Student: How does the starting minibinder sit on its target, cytochrome c-551 from Pseudomonadota?

The target sequence is: MKSLSLLIAVGATVFSMSSMAAPDEDAAMKLAKDSGCTKCHSVDKTKKGPAYQKTAAKFKGKADAESKIYDSLTKPHKVKFEDGTEEEHKLVKSKDEAQIRNLVQWILAQ

The starting design is: SLEQQIDQAFEQVDGNVEAMIQVAQQFYNRIEQADQQQGAAATRELRRHFLRTLLKKGVLDDFPDDQFERLMKRQ

Predicted starting complex, target first:
């Protein structure tokens, strides 16, 4: 009886192990802060830029979510604010694709 | 817990950036003290909770870079 219940619980726990590809939050926060992203973004409150939770919700279930966020972090572009002003969007200060992808995944996990 | 105290303190000063910066500095000192006493592995979740709270409240950019790096290095 207890052994059967334990086997079921172990099975569910094994599926949790597949999330080893989950983003490294410490690395993501460091890259975001070092790159100046946190001047305009937070997790749950919109500043000059949208809260990361809003960004994650906007892209939920979209096949191009990762590529669009990656491009936003790596390709020069301007953003327009609600007061009509424009600024160049800050770009990540890393050339390491794995670090950039980690930040993209972390943003999407919010 | 210290994590609960962090949460309560930031809620008390929510909306006041200057007060939040002061609260952040007070808890940084307490976290460094705990880190010296218990070691980096034991304080890892406390440090992550603190930094995430600063990010959540929108004041992580106002937090001193050297102190941010110190907390991040103690993985």
């Amino acid at each position: 009886m207890k052994s059967l219940s334990l086997l079921i619980a172990v099975g569910a726990t094994v599926f949790s192990m597949s999330s080893m590809a989950a983003p490294d939050e410490d690395a993501a926060m460091k890259l975001a802060k070092d790159s100046g992203c946190t001047k305009c973004h937070s997790v749950d409150k919109t500043k000059k830029g949208p809260a990361y939770q809003k960004t994650a919700a906007k892209f939920k279930g979209k096949a191009d979510a990762e590529s669009k966020i990656y491009d936003s972090l790596t390709k020069p572009h301007k953003v327009k604010f609600e007061d009509g002003t424009e600024e160049e969007h800050k770009l990540v200060k890393s050339k390491d694709e794995a670090q950039i992808r980690n930040l993209v995944q972390w943003i999407l996990a919010q | 817990s210290l994590e609960q105290q962090i949460d309560q303190a930031f809620e008390q000063v929510d909306g006041n950036v200057e007060a939040m910066i002061q609260v952040a500095q007070q808890f940084y000192n307490r976290i460094e003290q705990a880190d010296q006493q218990q070691g980096a592995a034991a304080t890892r979740e406390l440090r992550r909770h603190f930094l995430r709270t600063l990010l959540k409240k929108g004041v992580l950019d106002d937090f001193p870079d050297d102190q941010f790096e110190r907390l991040m290095k103690r993985q």

Tutor: The structures and every effect on binding are computed by a model, not measured. The binder mainly uses helices 3 and 4 and the loop between them. Its Leu55 rests against target Met29, Val43 and Trp106. Salt bridges surround this patch: binder Arg48 and Arg52 engage the target's Glu25/Asp26 pair, while binder Asp14, Asp61, Asp65 and Glu69 meet target Lys45, Lys39, Lys33 and Lys30, respectively. Each design is made from, and compared with, the incumbent, the best so far.

Student: What does the binder substitution p.Val17Arg do?

Tutor: Predicted affinity holds about level, so the starting design remains the incumbent. Neither valine nor arginine at this helix 2 position keeps a contact with the target.

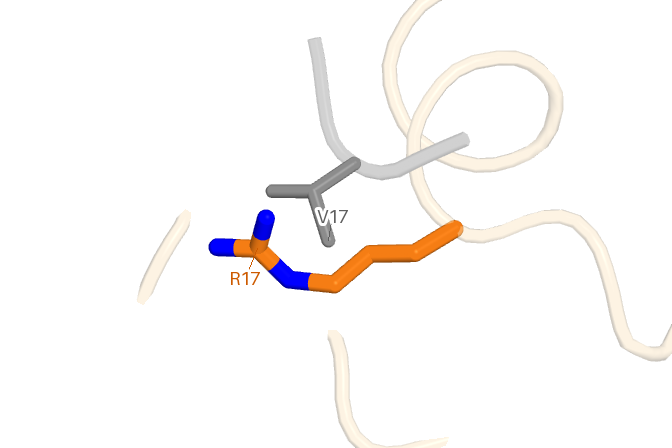
The p.Val17Arg site, with the old side chain gray and the new one orange; target residues, blue in close-ups, are too distant to appear here. Here and below, any dashes link polar atoms that lie close in one sampled model; some don't hold up in repeat predictions, and the text doesn't count them.

Student: And p.Arg48His, in helix 3?

Tutor: It scores about the same, and Arg48 stays. Histidine replaces the salt bridges to target Glu25 and Asp26 with hydrogen bonds, suggesting that a polar partner can serve this acidic pair without a full positive charge.

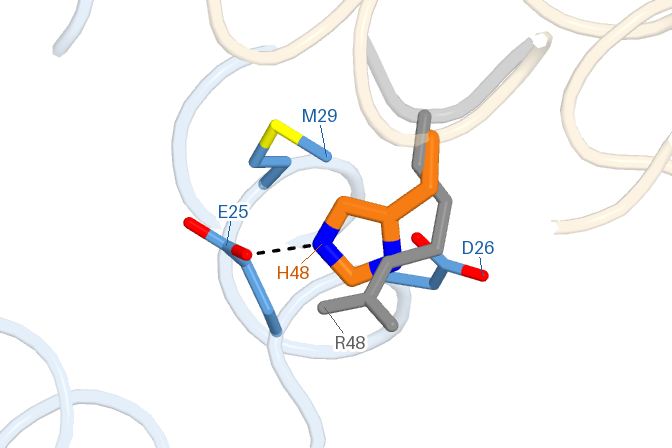
The p.Arg48His site with target Glu25, Asp26 and Met29.

Student: What about p.Leu55Tyr?

Tutor: Predicted affinity falls, so leucine stays. It fits against target Met29, Val43 and Trp106, whereas the tyrosine cannot be placed reliably. A rigid ring with a polar tip may suit this largely hydrophobic patch poorly, but there are no dependable new contacts to confirm that.

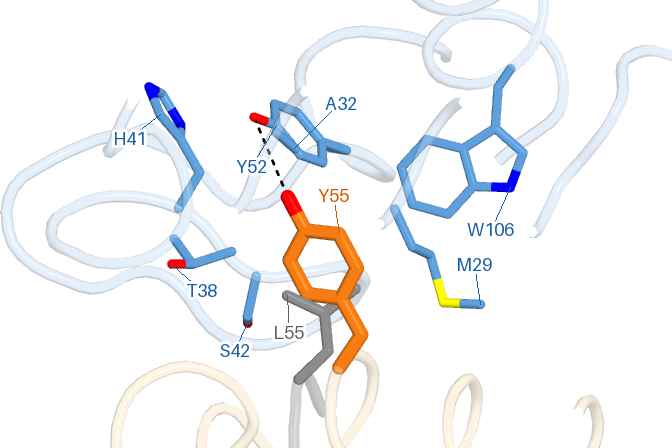
The p.Leu55Tyr site amid target residues including Met29, Tyr52 and Trp106.

Student: How does p.Ile21Lys fare?

Tutor: Computed binding is essentially unchanged, and the incumbent stands. Neither residue engages the target from this spot in helix 2. Binder Arg48 loses its packing against target Asp26, at no evident cost.

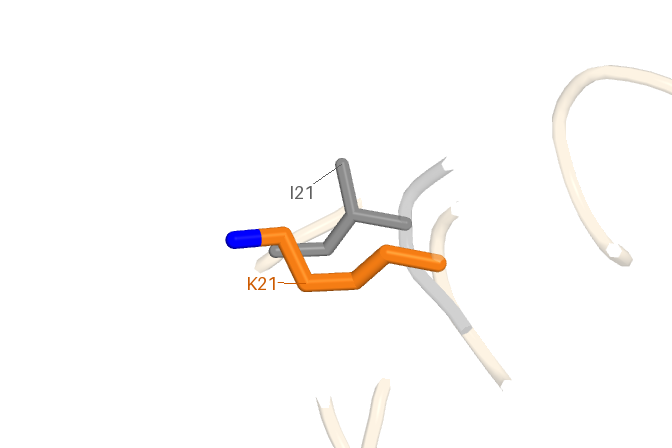
The p.Ile21Lys site, with no target residue in range.

Student: And its neighbour, p.Met20Arg?

Tutor: Predicted affinity rises sharply, making this the incumbent. Methionine has no lasting target contact, but arginine lies against target Lys45. Both are positive, so the benefit may come from packing their long side chains, perhaps with binder Asp14 easing the repulsion. Elsewhere, binder Arg52 trades a hydrogen bond to target Gln110 for a salt bridge to Asp26, and binder Phe68 gains contact with target Met29.

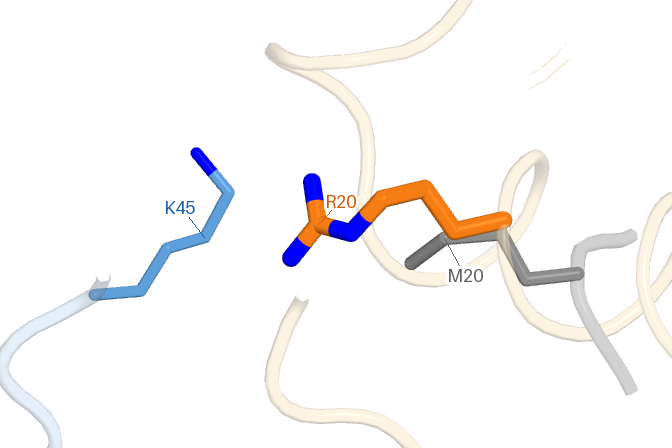
The p.Met20Arg site beside target Lys45.

Student: What happens with p.Met72Glu, in helix 4?

Tutor: Computed binding goes up, and Glu72 is carried forward. Methionine touches target Asp26, Met29 and Lys30; glutamate touches only Lys30. An acid may suit that lysine's surroundings, although no salt bridge appears. Binder Asp14 also gains a backbone hydrogen bond to target Lys45, which could contribute.

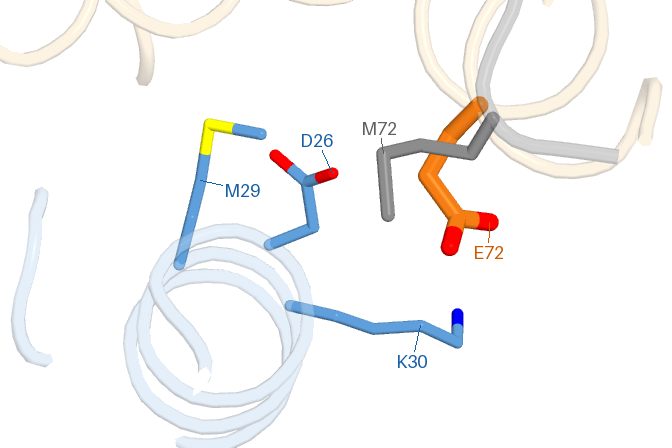
The p.Met72Glu site with target Asp26, Met29 and Lys30.

Student: What about p.Leu55Met together with p.Asp65Met?

Tutor: The pair scores above the incumbent and replaces it. Binder Met55 keeps leucine's contacts with target Met29 and Trp106 and its backbone hydrogen bond with Val43, while also reaching Thr38, Ser42 and Tyr52. A flexible chain plausibly settles where tyrosine's ring cannot. Binder Met65 gives up aspartate's salt bridge to target Lys33 and instead lies against Lys33 and Asp34. Among other shifts, binder Leu60 gains contacts with target Lys33 and Thr38, while binder Leu51 leaves target Met29. Since the substitutions arrive together, neither can take the credit alone.

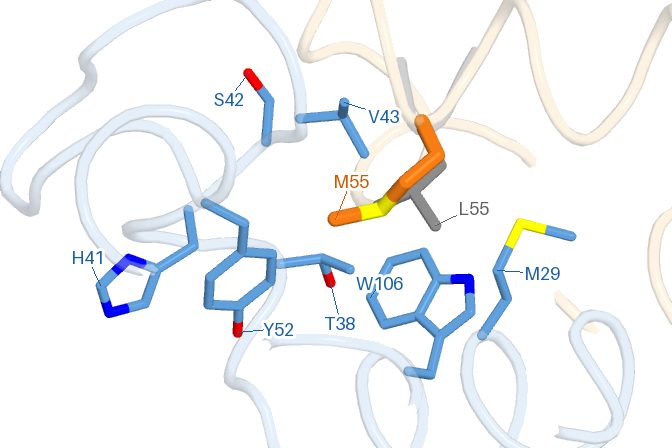
The p.Leu55Met site amid target residues including Met29, Thr38, Ser42, Tyr52 and Trp106.

Student: What does p.Arg30Gln do?

Tutor: Predicted affinity hardly moves, and the substitution is left behind. This helix 2 position of the binder has no persistent target partner, whether charged or neutral.

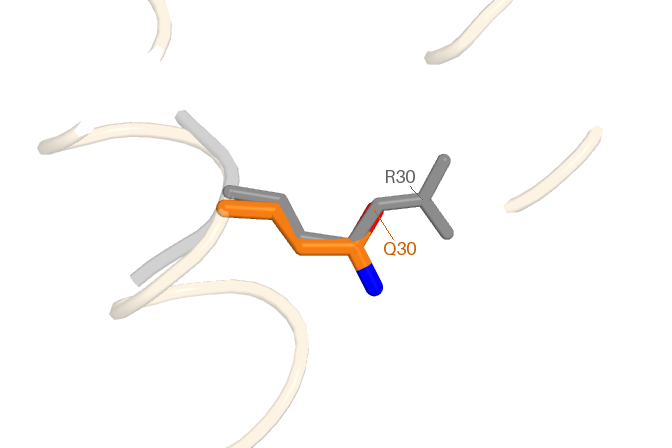
The p.Arg30Gln site, with no target residue near enough to draw.

Student: And p.Phe50Tyr, in helix 3?

Tutor: Computed binding goes down steeply, so Phe50 stays. Neither ring has a steady hold on the target, so the contacts do not explain this. The added hydroxyl might disturb the binder's own packing.

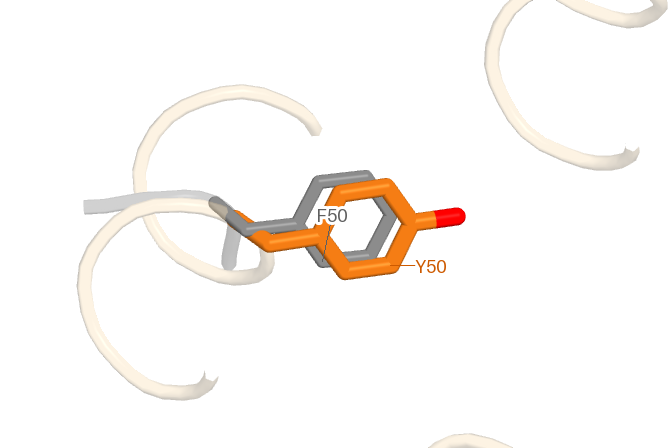
The p.Phe50Tyr site, with no target residue close by.

Student: How does p.Asp61Thr fare in the loop?

Tutor: It scores far below the incumbent and is dropped. Threonine retains the backbone hydrogen bond to target Lys33 and still touches Thr38 and Lys39, but loses aspartate's hydrogen bond to Thr38 and salt bridge to Lys39. Binder Lys56 also loses its bonds to target Asp44, and binder Arg20 its packing against target Lys45. The carboxylate therefore seems to anchor more than its own loop.

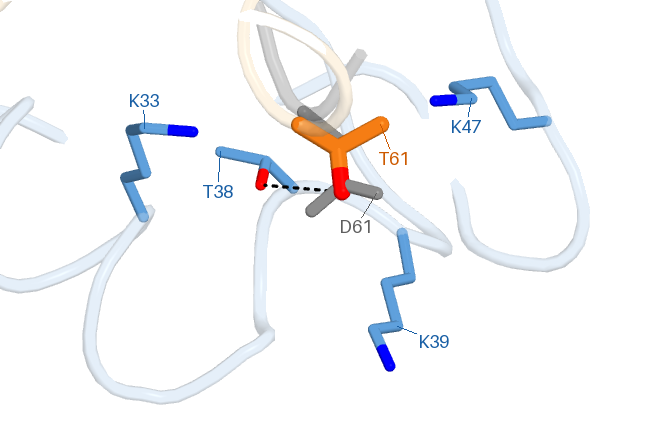
The p.Asp61Thr site with target Lys33, Thr38, Lys39 and Lys47.

Student: And p.Phe63Leu, in the same loop?

Tutor: Predicted affinity falls, and Phe63 is retained. Both residues make a backbone hydrogen bond to target Lys33, so the effect may be indirect. Binder Arg52, Leu60 and Met65 lose contacts with target Gln110, Met29 and Asp34, respectively, and binder Glu69 comes near the like-charged target Asp34.

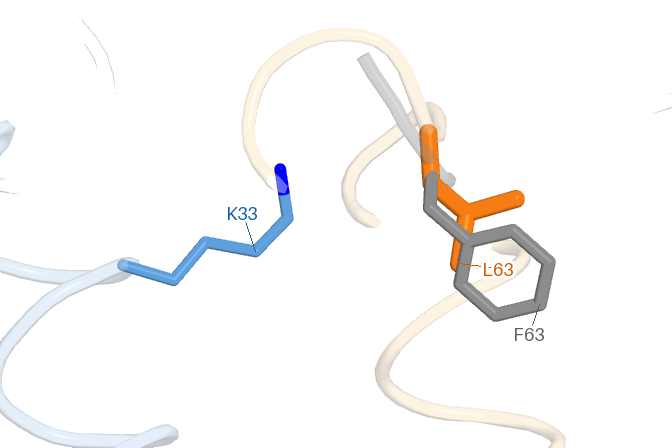
The p.Phe63Leu site beside target Lys33.

Student: What comes of combining p.Glu11Gln and p.Val17Arg?

Tutor: The design roughly ties with the incumbent, which stays. These positions in helices 1 and 2 make no sustained target contact before or after.

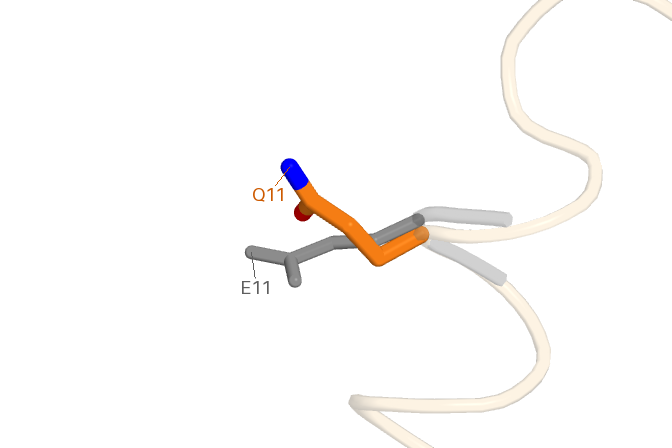
The p.Glu11Gln site, with no target residue in range.

Student: What about p.Glu69Gln?

Tutor: Computed binding goes down, so Glu69 remains. From helix 4, glutamate lies against target Lys30 and forms a salt bridge with it; glutamine, similar in size but neutral, does neither. That points to the charge as the useful feature. Binder Arg52, Leu60 and Glu72 also lose contacts with target Gln110, Met29 and Asp26, respectively.

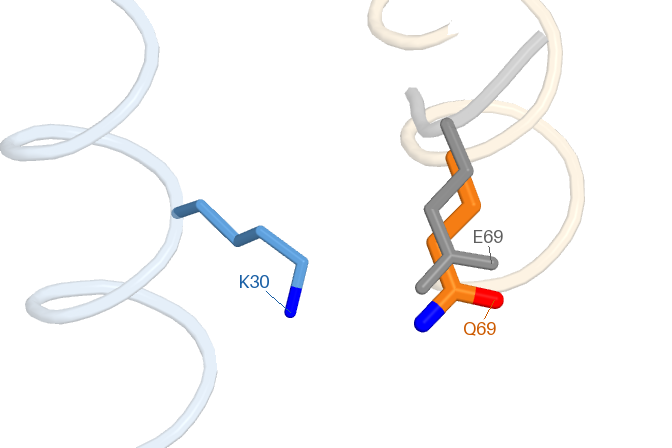
The p.Glu69Gln site beside target Lys30.

Student: And p.Phe63Leu paired with p.Asp66Glu?

Tutor: This scores about level with the incumbent, and neither is adopted. Binder Leu63 keeps the backbone bond to target Lys33, while position 66 in helix 4 has no regular partner with either acid. Binder Arg48 and Arg52 gain contacts with target Asp26, perhaps offsetting losses that include binder Lys56's salt bridge to target Asp44. Leucine's cost thus seems to depend on context, though the contacts do not show how Glu66 would compensate.

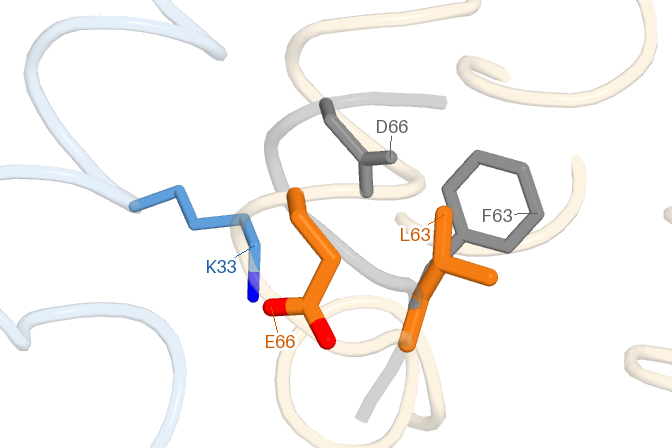
The design with p.Phe63Leu and p.Asp66Glu, showing target Lys33.

Student: What does p.Lys56Val do?

Tutor: Predicted affinity falls, and Lys56 stays in helix 3. Lysine touches target Val43 and Asp44, holding the latter through a salt bridge and a backbone hydrogen bond. Valine keeps only the Val43 contact, and binder Arg20 stops packing against target Lys45. The lost charge probably matters, and valine's branching may also shift the backbone.

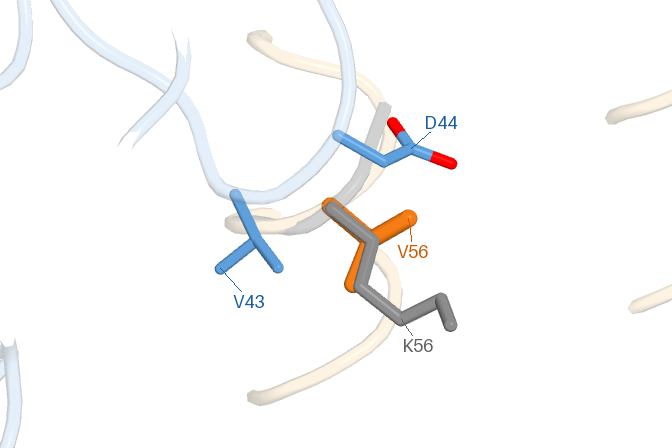
The p.Lys56Val site with target Val43 and Asp44.

Student: And p.Val17Arg alone on this incumbent?

Tutor: Computed binding is much the same, so Val17 stays. Neither side chain engages the target, and a backbone hydrogen bond gained between binder Asp14 and target Lys45 brings no clear benefit.

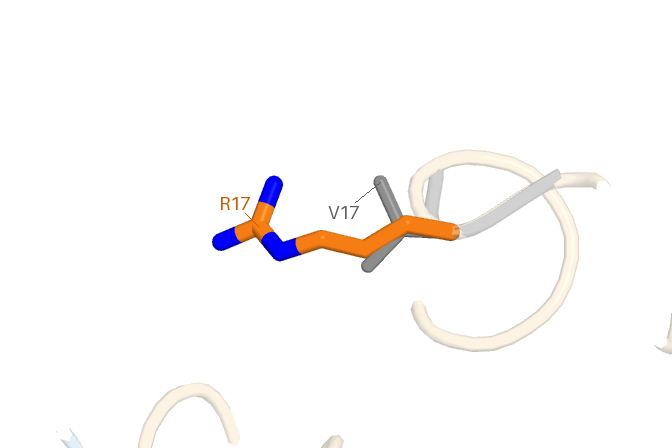
The p.Val17Arg site, with no target residue near enough to draw.

Student: Which design is best overall?

Tutor: The one carrying p.Met20Arg, p.Leu55Met, p.Asp65Met and p.Met72Glu. It scores far above the start, and its interface is predicted with confidence.

Its sequence is: SLEQQIDQAFEQVDGNVEARIQVAQQFYNRIEQADQQQGAAATRELRRHFLRTLMKKGVLDDFPMDQFERLEKRQ

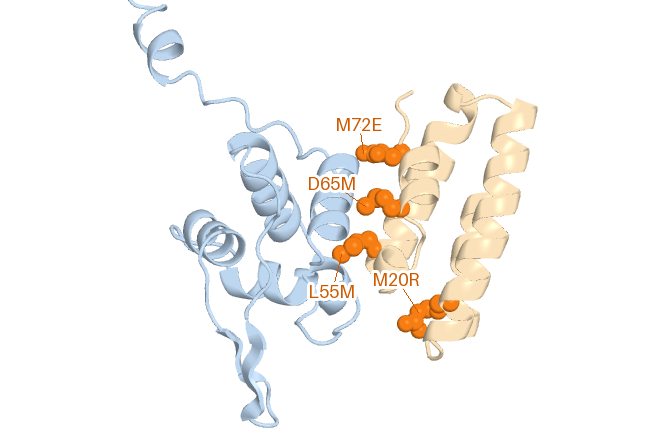
The final complex, with the target pale blue, the binder pale orange and the substituted side chains as orange spheres.

Student: So what does this target want from a binder?

Tutor: The predictions favor a hydrophobic centre bordered by matched charges. At the centre, they favor flexible Met55 against target Met29, Tyr52 and Trp106, introduced jointly with Met65 against target Lys33 and Asp34. Binder Leu60 and Phe68 also cover target Met29 and Lys33, though neither is varied.

Around that, they favor acids at binder positions 61 and 69 for target Lys39 and Lys30, lysine at 56 for target Asp44, arginine at 20 alongside target Lys45, and glutamate at 72. Binder Arg48 and Arg52 face target Asp26 and Glu25, with histidine tolerated at 48 in the starting design.

In the binder, they disfavor tyrosine at 55, the neutral replacements tried at 56, 61 and 69, and leucine at 63 on its own. They also strongly favor phenylalanine over tyrosine at 50, even though it makes no lasting contact with the target.